Uroporphyrinogen-III synthase from Sphingobium presents a binder with a demanding surface. The chosen site is crowded with arginines (Arg9, Arg16, Arg61, Arg125 and Arg169), yet acidic Glu80 and Asp100 sit among them. Exposed loops such as Pro212 to Gln215 offer backbone polar groups, while Ala57 and Ala81 offer only small patches of carbon. How can one small protein satisfy all of these at once?

The candidate is a 63-residue minibinder with three helices. Every structure and every outcome below is computed, not measured, so whether any of these designs really binds is unknown. Each trial changes the parent sequence, meaning the best design so far, and a variant replaces its parent only if it is predicted to bind better.

Target sequence: MADPVLVLRPEPGAARTAEALRAAGFLPILYPLYEIEPVEWTSPDPAGIAALLVTSANAVRQAGPGMARFLSKPLFAVGEATATAARQAGFHSVQVGGGDIASTVPVMVAAGLGPVLHLSGTEIRAFDPAGLSILRIPVYRSAPQGSAEGLAHAVPRDRGAFALVHSPRAGVRLAELVTQEERERITIVAISEAASEACGSGWRDRVVAGAPTGQAMLAGLQMLV

Starting binder, the first parent sequence: MEEEEEKEIKELIKEMKEAIKEGDIEKAKELFDRLDAMTDDIIPEFEDEIEKLYKKLLKMMKR

Structure prediction before any mutation:
Amino acid sequence: MADPVLVLRPEPGAARTAEALRAAGFLPILYPLYEIEPVEWTSPDPAGIAALLVTSANAVRQAGPGMARFLSKPLFAVGEATATAARQAGFHSVQVGGGDIASTVPVMVAAGLGPVLHLSGTEIRAFDPAGLSILRIPVYRSAPQGSAEGLAHAVPRDRGAFALVHSPRAGVRLAELVTQEERERITIVAISEAASEACGSGWRDRVVAGAPTGQAMLAGLQMLV
Amino acid sequence: MEEEEEKEIKELIKEMKEAIKEGDIEKAKELFDRLDAMTDDIIPEFEDEIEKLYKKLLKMMKR
């Protein structure tokens, strides 16, 4: 009856979006346009590192074997999911911050820690180190995924699709993967004007959600069927 | 832009915690929907807390 709905966001959001779509009677097709992947890094001498700071579970999951050299060091995780990942990776001493780096750094400063190894993504938000001696090493990145062939294959040949676009970044990537000819079969449902504009032109139709929420995107999608 | 988004996320997290504490399921659902929409864009530091709150919300909805 209705065209399927491409879910282009990465996990864990992809699963939540797919569940909401199924509950509303739509058929989700998961095709993430970016995913977390490791980047190559060289571990420093553990003797020079007093503690670790980890700001995302992705860093623990993606750091690879070089992280094993630091399992006996105290690790400060910004939140519980990161801490759980660190404990599962074998870290002996894991402390949990207040949910962000700004609440975690003061605890490390109060403990007199340094130098601190910060295992991070390639893209980070600026923060005040508050006098900590920090050695930052990127260990993961959010990498573009998918191909024009793979995306075209995900769309049924005998009909079109809707595409949920959750960010301007996803819009840019979608525009890179879908030819002008193929766009005529795909309707954009975007979370915002910026996300819609990033997709460019030539689409079968487009709707911008009334608010920047998943529920508003779903409402916009429902109006089209 | 990034500083404004971070401030908004922190405020939404605070409001969601309060809604959960008060048992206000509908407010907590609305706040989560806004938070979920914002996390794709690059603030992995908040993913831990948002997922924790989501799991608490699911438990409340099963009561």
């Amino acid at each position: 009856m209705a065209d399927p709905v491409l879910v282009l966001r990465p996990e864990p959001g992809a699963a939540r979006t797919a569940e909401a779509l199924r509950a509303a009677g739509f058929l989700p097709i998961l095709y993430p346009l970016y995913e977390i992947e490791p980047v190559e890094w060289t571990s420093p001498d553990p003797a020079g590192i007093a503690a670790l700071l980890v700001t995302s579970a992705n860093a623990v999951r993606q750091a690879g074997p070089g992280m094993a050299r630091f399992l006996s060091k105290p690790l400060f995780a910004v939140g519980e999911a990161t801490a759980t990942a660190a404990r599962q990776a074998g870290f002996h001493s894991v402390q949990v911050g207040g949910g962000d780096i700004a609440s975690t750094v003061p605890v490390m400063v109060a403990a007199g820690l340094g130098p601190v190894l910060h295992l991070s993504g390639t893209e980070i938000r600026a923060f005040d180190p508050a006098g900590l001696s920090i050695l930052r090493i990127p260990v993961y990145r959010s990498a573009p995924q998918g191909s024009a062939e793979g995306l075209a294959h995900a769309v049924p040949r005998d009909r079109g699709a809707f595409a949920l676009v959750h960010s301007p970044r996803a819009g840019v990537r979608l525009a890179e993967l879908v030819t002008q000819e193929e766009r005529e079969r795909i309707t954009i449902v975007a979370i915002s004007e910026a996300a819609s504009e990033a997709c460019g032109s030539g689409w079968r139709d487009r709707v911008v959600a009334g608010a920047p929420t998943g529920q508003a995107m779903l409402a916009g999608l429902q109006m089209l069927v | 832009m990034e500083e404004e988004e971070e401030k908004e996320i922190k405020e939404l997290i605070k409001e969601m915690k309060e809604a959960i504490k008060e048992g206000d399921i509908e407010k907590a659902k609305e706040l989560f929907d806004r938070l979920d929409a914002m996390t794709d864009d690059i603030i992995p530091e908040f993913e831990d807390e948002i997922e924790k709150l989501y799991k608490k919300l699911l438990k409340m909805m099963k009561r």

Q: Is a double variant, with valine in place of Phe32 and threonine in place of Asp33, predicted to bind the target more strongly?

A: No, it appears to bind more weakly. Both positions are on the binder's helix 2. In the parent sequence Phe32 lies against the target's Arg16, while Asp33 hydrogen-bonds to Thr213 and to the backbone of Gly214 and Gln215. The variant gives no reliable predicted complex, so its new contacts can't be read. Losing an aromatic ring and a negative charge may both matter, but the trial can't separate them. The parent stays.

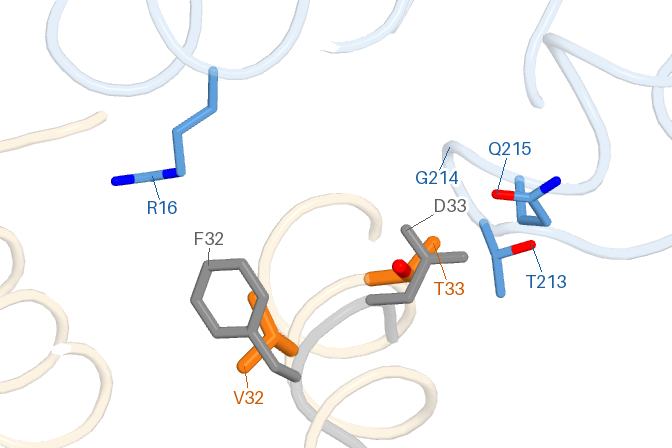
Valine in place of Phe32 and threonine in place of Asp33, laid onto the earlier design's pose, with old side chains gray, new ones orange and the target's Arg16, Thr213, Gly214 and Gln215 blue. Each close-up shows one of several predicted models, with close polar atoms joined by dashes; the text follows the consensus of the predictions, so the two can differ.

Q: Does leucine in place of Lys52 weaken predicted binding?

A: No, it strengthens it by a large margin. Lys52, on helix 3, has no steady contact with the target. Leu52 rests against the target's Glu80 and Ala81, probably because an uncharged, greasy side chain suits the alanine better. Elsewhere, the binder's Ala37 now touches Ile191, and Glu45 reaches Asp100 and the backbone of Ile101. This variant becomes the parent sequence.

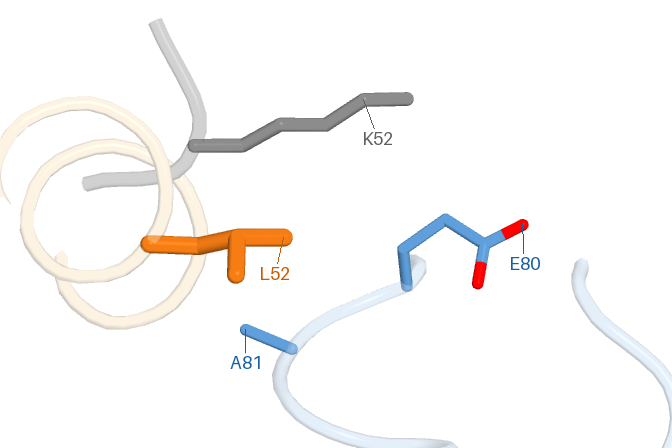
Leucine in place of Lys52, with the target's Glu80 and Ala81.

Q: Is predicted binding gained or reduced with serine in place of Asp33?

A: Reduced, and by a lot. In the parent, the Asp33 side chain hydrogen-bonds to the backbone of the target's Gly214 and Gln215. Ser33 keeps the bond to Gln215, and its own backbone now bonds to Gly214, so the loop is still engaged. What is missing is the negative charge, a plausible part of the cost. Binder residues Glu45 and Asp48 also lose contacts on helix 3. The parent stays.

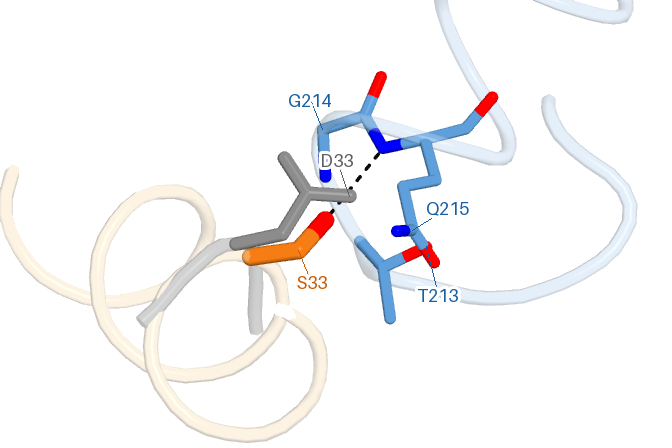
Serine in place of Asp33, with the target's Thr213, Gly214 and Gln215.

Q: Is the variant with valine in place of Asp48 predicted to bind the target more strongly?

A: No, it appears to bind far more weakly. Asp48, on helix 3, hydrogen-bonds to the target's Thr82 and to the backbone of Ala57, and lies against Ser56 and Ala57. No dependable complex is predicted for the variant. Valine is close to aspartate in size but has no polar group in its side chain, so the likely loss is hydrogen bonding. The parent stays.

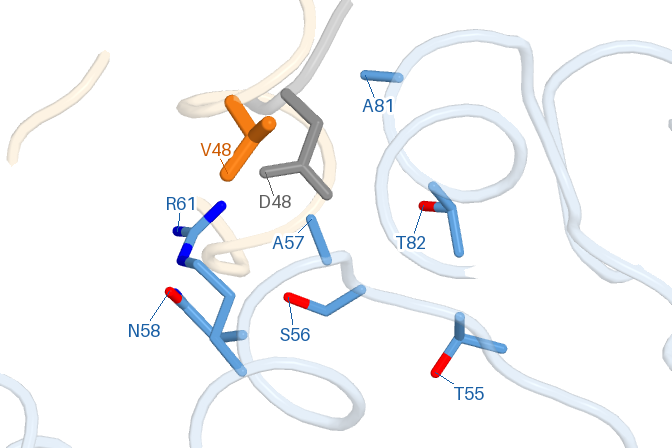
Valine in place of Asp48, with the target's Thr55, Ser56, Ala57, Asn58, Arg61, Ala81 and Thr82.

Q: Does lysine in place of Glu45 weaken predicted binding?

A: Yes, it does, severely. At the start of helix 3, Glu45 touches the target's Val78, Asp100 and Ile101. Its side chain hydrogen-bonds to the backbone of Ile101, and its own backbone bonds to that of Thr55. With lysine the predicted complex is no longer trustworthy. Lysine reverses the charge, which probably doesn't suit a place where a carboxylate fits. The parent stays.

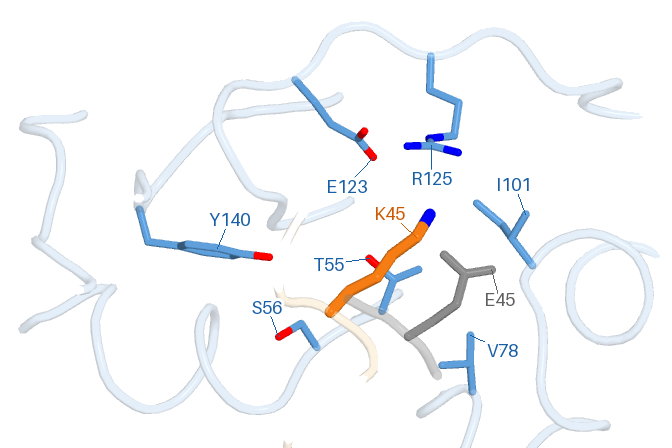
Lysine in place of Glu45, with the target's Thr55, Ser56, Val78, Ile101, Glu123, Arg125 and Tyr140.

Q: Is predicted binding gained or reduced with serine in place of Asp48?

A: Reduced. Unlike valine, serine can still hydrogen-bond, and Ser48 keeps the bond to the backbone of the target's Ala57. The bond to Thr82 goes, as does the packing against Ser56 and Ala57. A smaller, uncharged side chain seems able to do only part of aspartate's work. The parent stays.

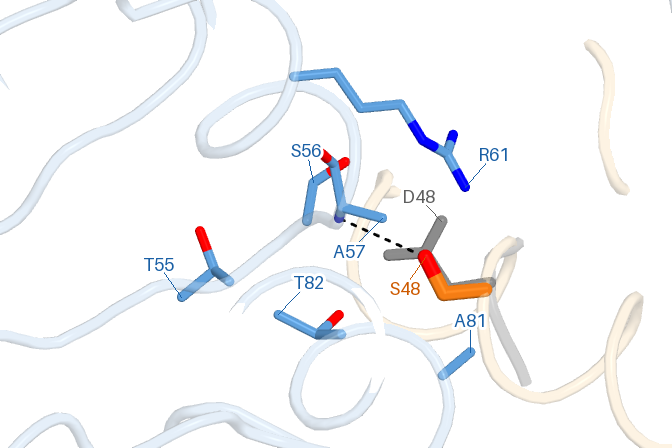
Serine in place of Asp48, with the target's Thr55, Ser56, Ala57, Arg61, Ala81 and Thr82.

Q: Is the variant with methionine in place of Lys10 predicted to bind the target more strongly?

A: No, it appears to bind more weakly. Lys10, on helix 1, forms a salt bridge with the target's Asp100. Met10 still lies against Asp100, but without a charge it can't pair with it, which is the likeliest reason for the drop. Several helix 2 contacts, from Asp33, Ala37 and Asp40, also disappear. The parent stays.

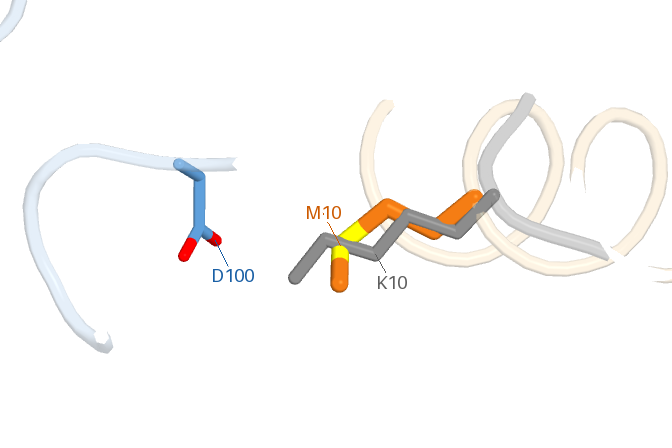
Methionine in place of Lys10, with the target's Asp100.

Q: Does pairing leucine in place of Arg34 with threonine in place of Asp48 weaken predicted binding?

A: Yes, it does, and heavily. In the parent, Arg34 on helix 2 lies against the target's Thr213, while Asp48 makes its bonds to Thr82 and the backbone of Ala57. The variant has no reliable complex to inspect. Threonine, like serine, is polar but uncharged, so position 48 may again be part of the trouble, though the share due to Leu34 is unknown. The parent stays.

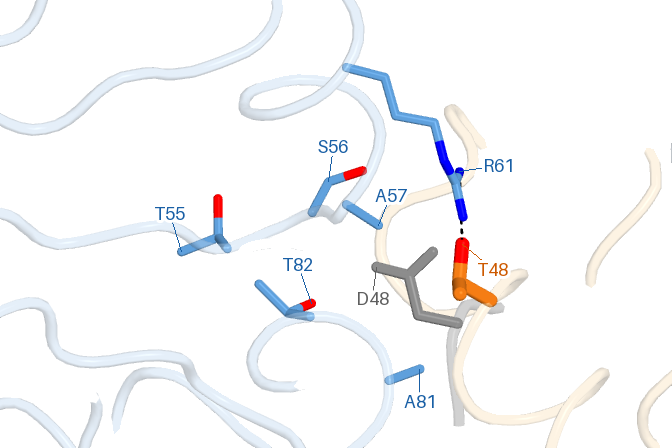
Threonine in place of Asp48, with the target's Thr55, Ser56, Ala57, Arg61, Ala81 and Thr82.

Q: Is predicted binding gained or reduced with tyrosine in place of Arg34 and glutamate in place of Tyr54?

A: Reduced, by a wide margin. Arg34 rests on the target's Thr213, and Tyr54, on helix 3, rests on Arg16. The model of the variant is too uncertain to show what replaces them. A glutamate near an arginine might look attractive on charge alone, so the old contacts don't explain the size of the loss, nor which mutation causes it. The parent stays.

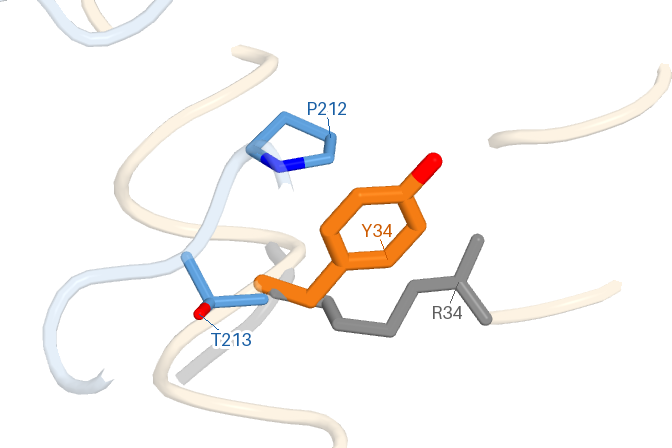
Tyrosine in place of Arg34, laid onto the earlier design's pose, with the target's Pro212 and Thr213.

Q: Is the variant with asparagine in place of Asp40 and glutamine in place of Tyr54 predicted to bind the target more strongly?

A: No, it appears to bind far more weakly. Asp40, on helix 2, forms a salt bridge with the target's Arg9 and also touches His166; Tyr54 packs against Arg16. No firm complex is predicted for the variant. Asparagine is nearly aspartate's size but has no charge, and glutamine has no ring, so either loss could contribute. The parent stays.

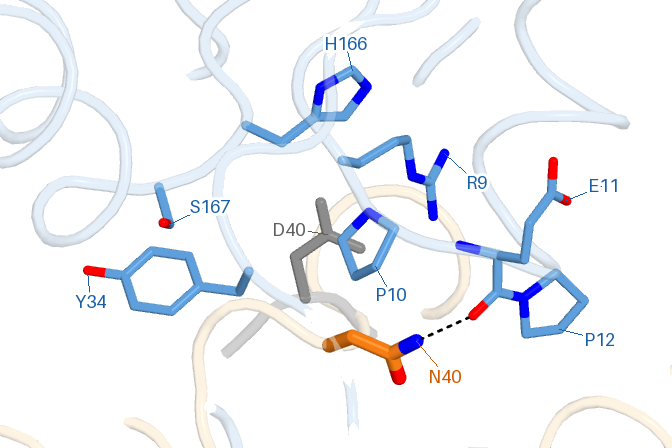
Asparagine in place of Asp40, with the target's Arg9, Pro10, Glu11, Pro12, Tyr34, His166 and Ser167.

Q: Does histidine in place of Glu49 weaken predicted binding?

A: Yes, it does. Glu49, on helix 3, only grazes the target's Gly79, Glu80 and Ala81, and His49 only grazes Gly98 and Gly99. Contacts this slight don't explain the result by themselves. Packing is also lost elsewhere, between the binder's Lys10 and Asp100 and between its Asp48 and Ser56. The parent stays.

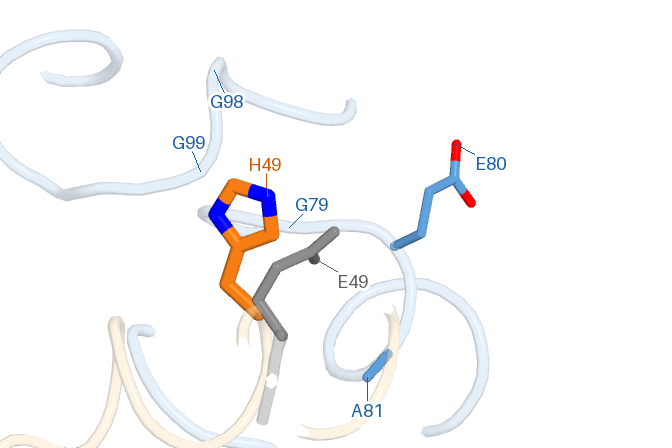
Histidine in place of Glu49, with the target's Gly79, Glu80, Ala81, Gly98 and Gly99.

Q: Is predicted binding gained or reduced with alanine in place of Ile9?

A: Gained. Yet position 9, on helix 1, has no steady contact with the target before or after the mutation, and the only recorded shift is that the neighboring Lys10 packs less against Asp100. The contacts therefore don't explain the improvement. The variant becomes the parent sequence.

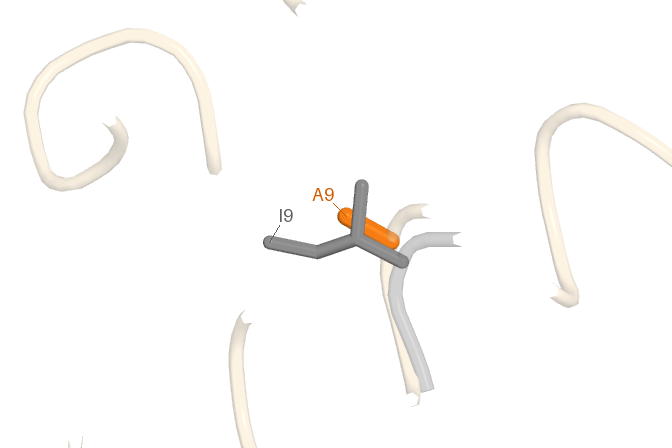
Alanine in place of Ile9, with no target residue close enough to be drawn.

Q: Is the variant with histidine in place of Arg34 predicted to bind the target more strongly?

A: No, it appears to bind more weakly. In this parent, the Arg34 side chain hydrogen-bonds to the backbone of the target's Pro212 and lies against Pro212 and Thr213. His34 keeps the packing but not the bond, perhaps because it is shorter. Glu45 of the binder also loses its bond to the backbone of Ile101. The parent stays.

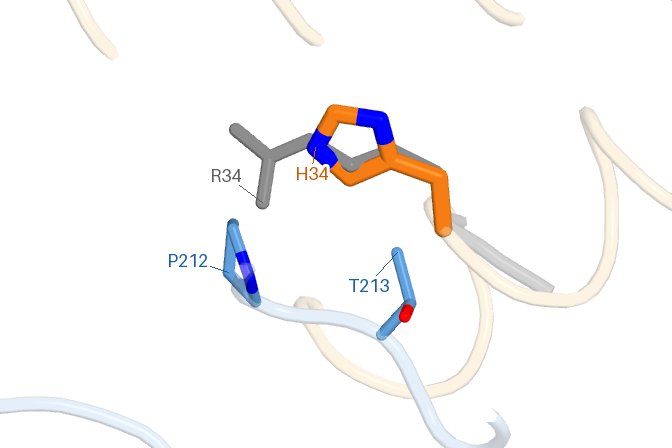
Histidine in place of Arg34, with the target's Pro212 and Thr213.

Q: Does glutamate in place of Asp33 weaken predicted binding?

A: Yes, it does. The charge is kept, but Glu33 bonds only to the backbone of the target's Gln215 and gives up Gly214. The extra length is the likely culprit, since it is the main difference between the two side chains. Nearby, Arg34 stops packing on Thr213, while Asp48 gains a bond to Ser56. The parent stays.

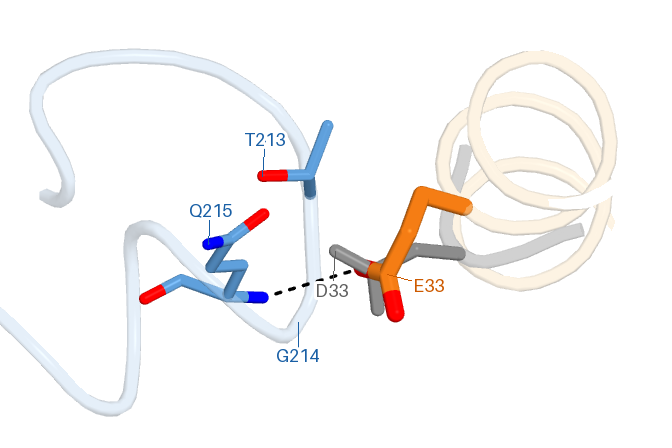
Glutamate in place of Asp33, with the target's Thr213, Gly214 and Gln215.

Q: Is predicted binding gained or reduced with threonine in place of Glu6 and leucine in place of Arg34?

A: Reduced, and greatly. Glu6, on helix 1, has a salt bridge with the target's Arg125, despite sitting near the like-charged Asp100. Thr6 is uncharged and hardly meets either. Leu34 gives up the bond to the backbone of Pro212 and nearly all contact with Thr213. Both changes remove charge, and the trial can't divide the blame. The parent stays.

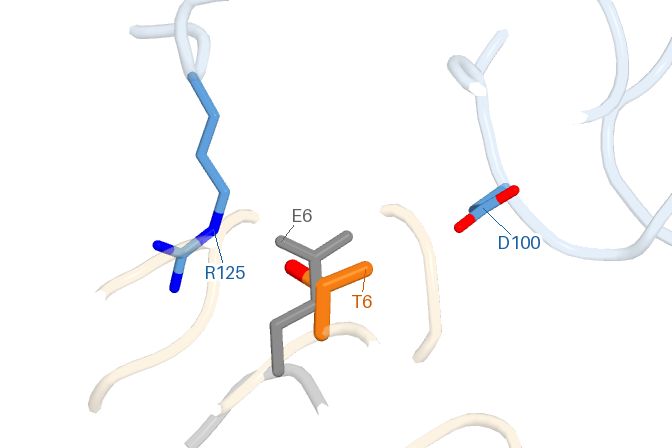
Threonine in place of Glu6, with the target's Asp100 and Arg125.

Q: Is the variant with threonine in place of Met38 and proline in place of Ile43 predicted to bind the target more strongly?

A: Yes, it appears to bind more strongly. Met38, on helix 2, has no steady contact, and Thr38 only brushes the target's Ile191 and Pro212. In the loop before helix 3, Pro43 packs on Arg125 just as Ile43 does. The clearer change is at Asp40, which leaves Arg9 for Ser167. Which mutation helps is unresolved. The variant becomes the parent sequence.

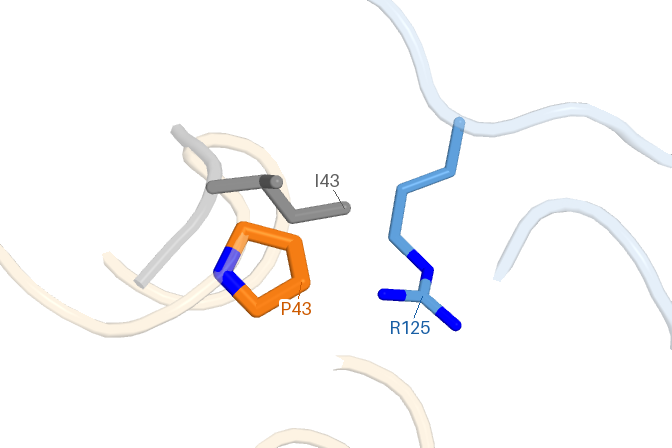
Proline in place of Ile43, with the target's Arg125.

Q: Does histidine in place of Arg34 weaken predicted binding in this new parent?

A: No, binding looks unaffected. Here Arg34 packs on the target's Pro212 and Thr213 without the earlier bond to the backbone of Pro212, and His34 packs on the same two residues. With no bond to lose, the swap plausibly costs little. With no gain either, the parent stays.

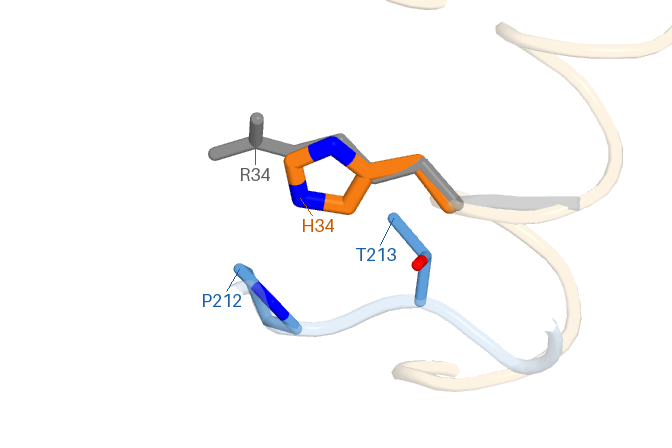
Histidine in place of Arg34 in the newer parent, with the target's Pro212 and Thr213.

The best design overall is therefore the parent of that last trial. It carries leucine at 52, alanine at 9, threonine at 38 and proline at 43, and is predicted to bind far better than the starting design.

Final binder: MEEEEEKEAKELIKEMKEAIKEGDIEKAKELFDRLDATTDDIPPEFEDEIELLYKKLLKMMKR

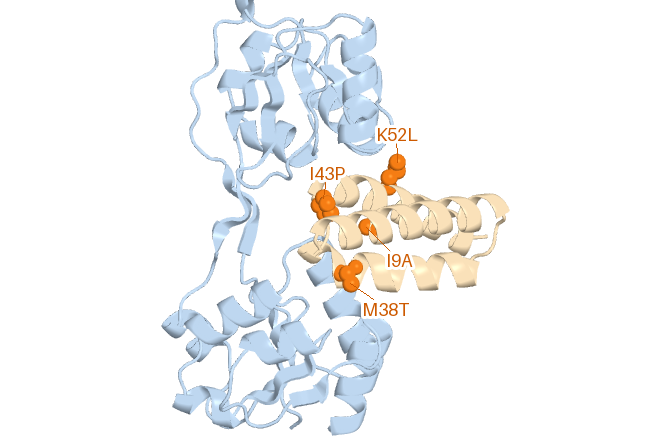
The whole final complex, with the target pale blue, the binder pale orange, and the side chains that differ from the start as orange spheres.

What does this target want from a binder? The predictions favor well-placed acids facing its arginines and loops. Asp33 looks hardest to replace: serine lacks its charge, glutamate is longer, and both are predicted to be worse, as is threonine in a double mutation. Position 48 also favors aspartate, with valine and serine each falling short alone. Glu45 should not become lysine, and Lys10 is favored for its charge opposite Asp100.

Beside Ala81, position 52 favors a greasy side chain such as leucine. Position 34 is more tolerant: histidine costs something when arginine holds the Pro212 backbone, and little when it doesn't. Glu6, Phe32, Asp40 and Tyr54 contact arginines in the final model, but they were changed only alongside other residues, so keeping them is a cautious choice, not a proven need. The gains that came with alanine at 9, and with threonine at 38 and proline at 43 together, are worth keeping, though the contacts don't fully account for them. Above all, the predictions advise against trading a charged side chain that already has a partner for a neutral one.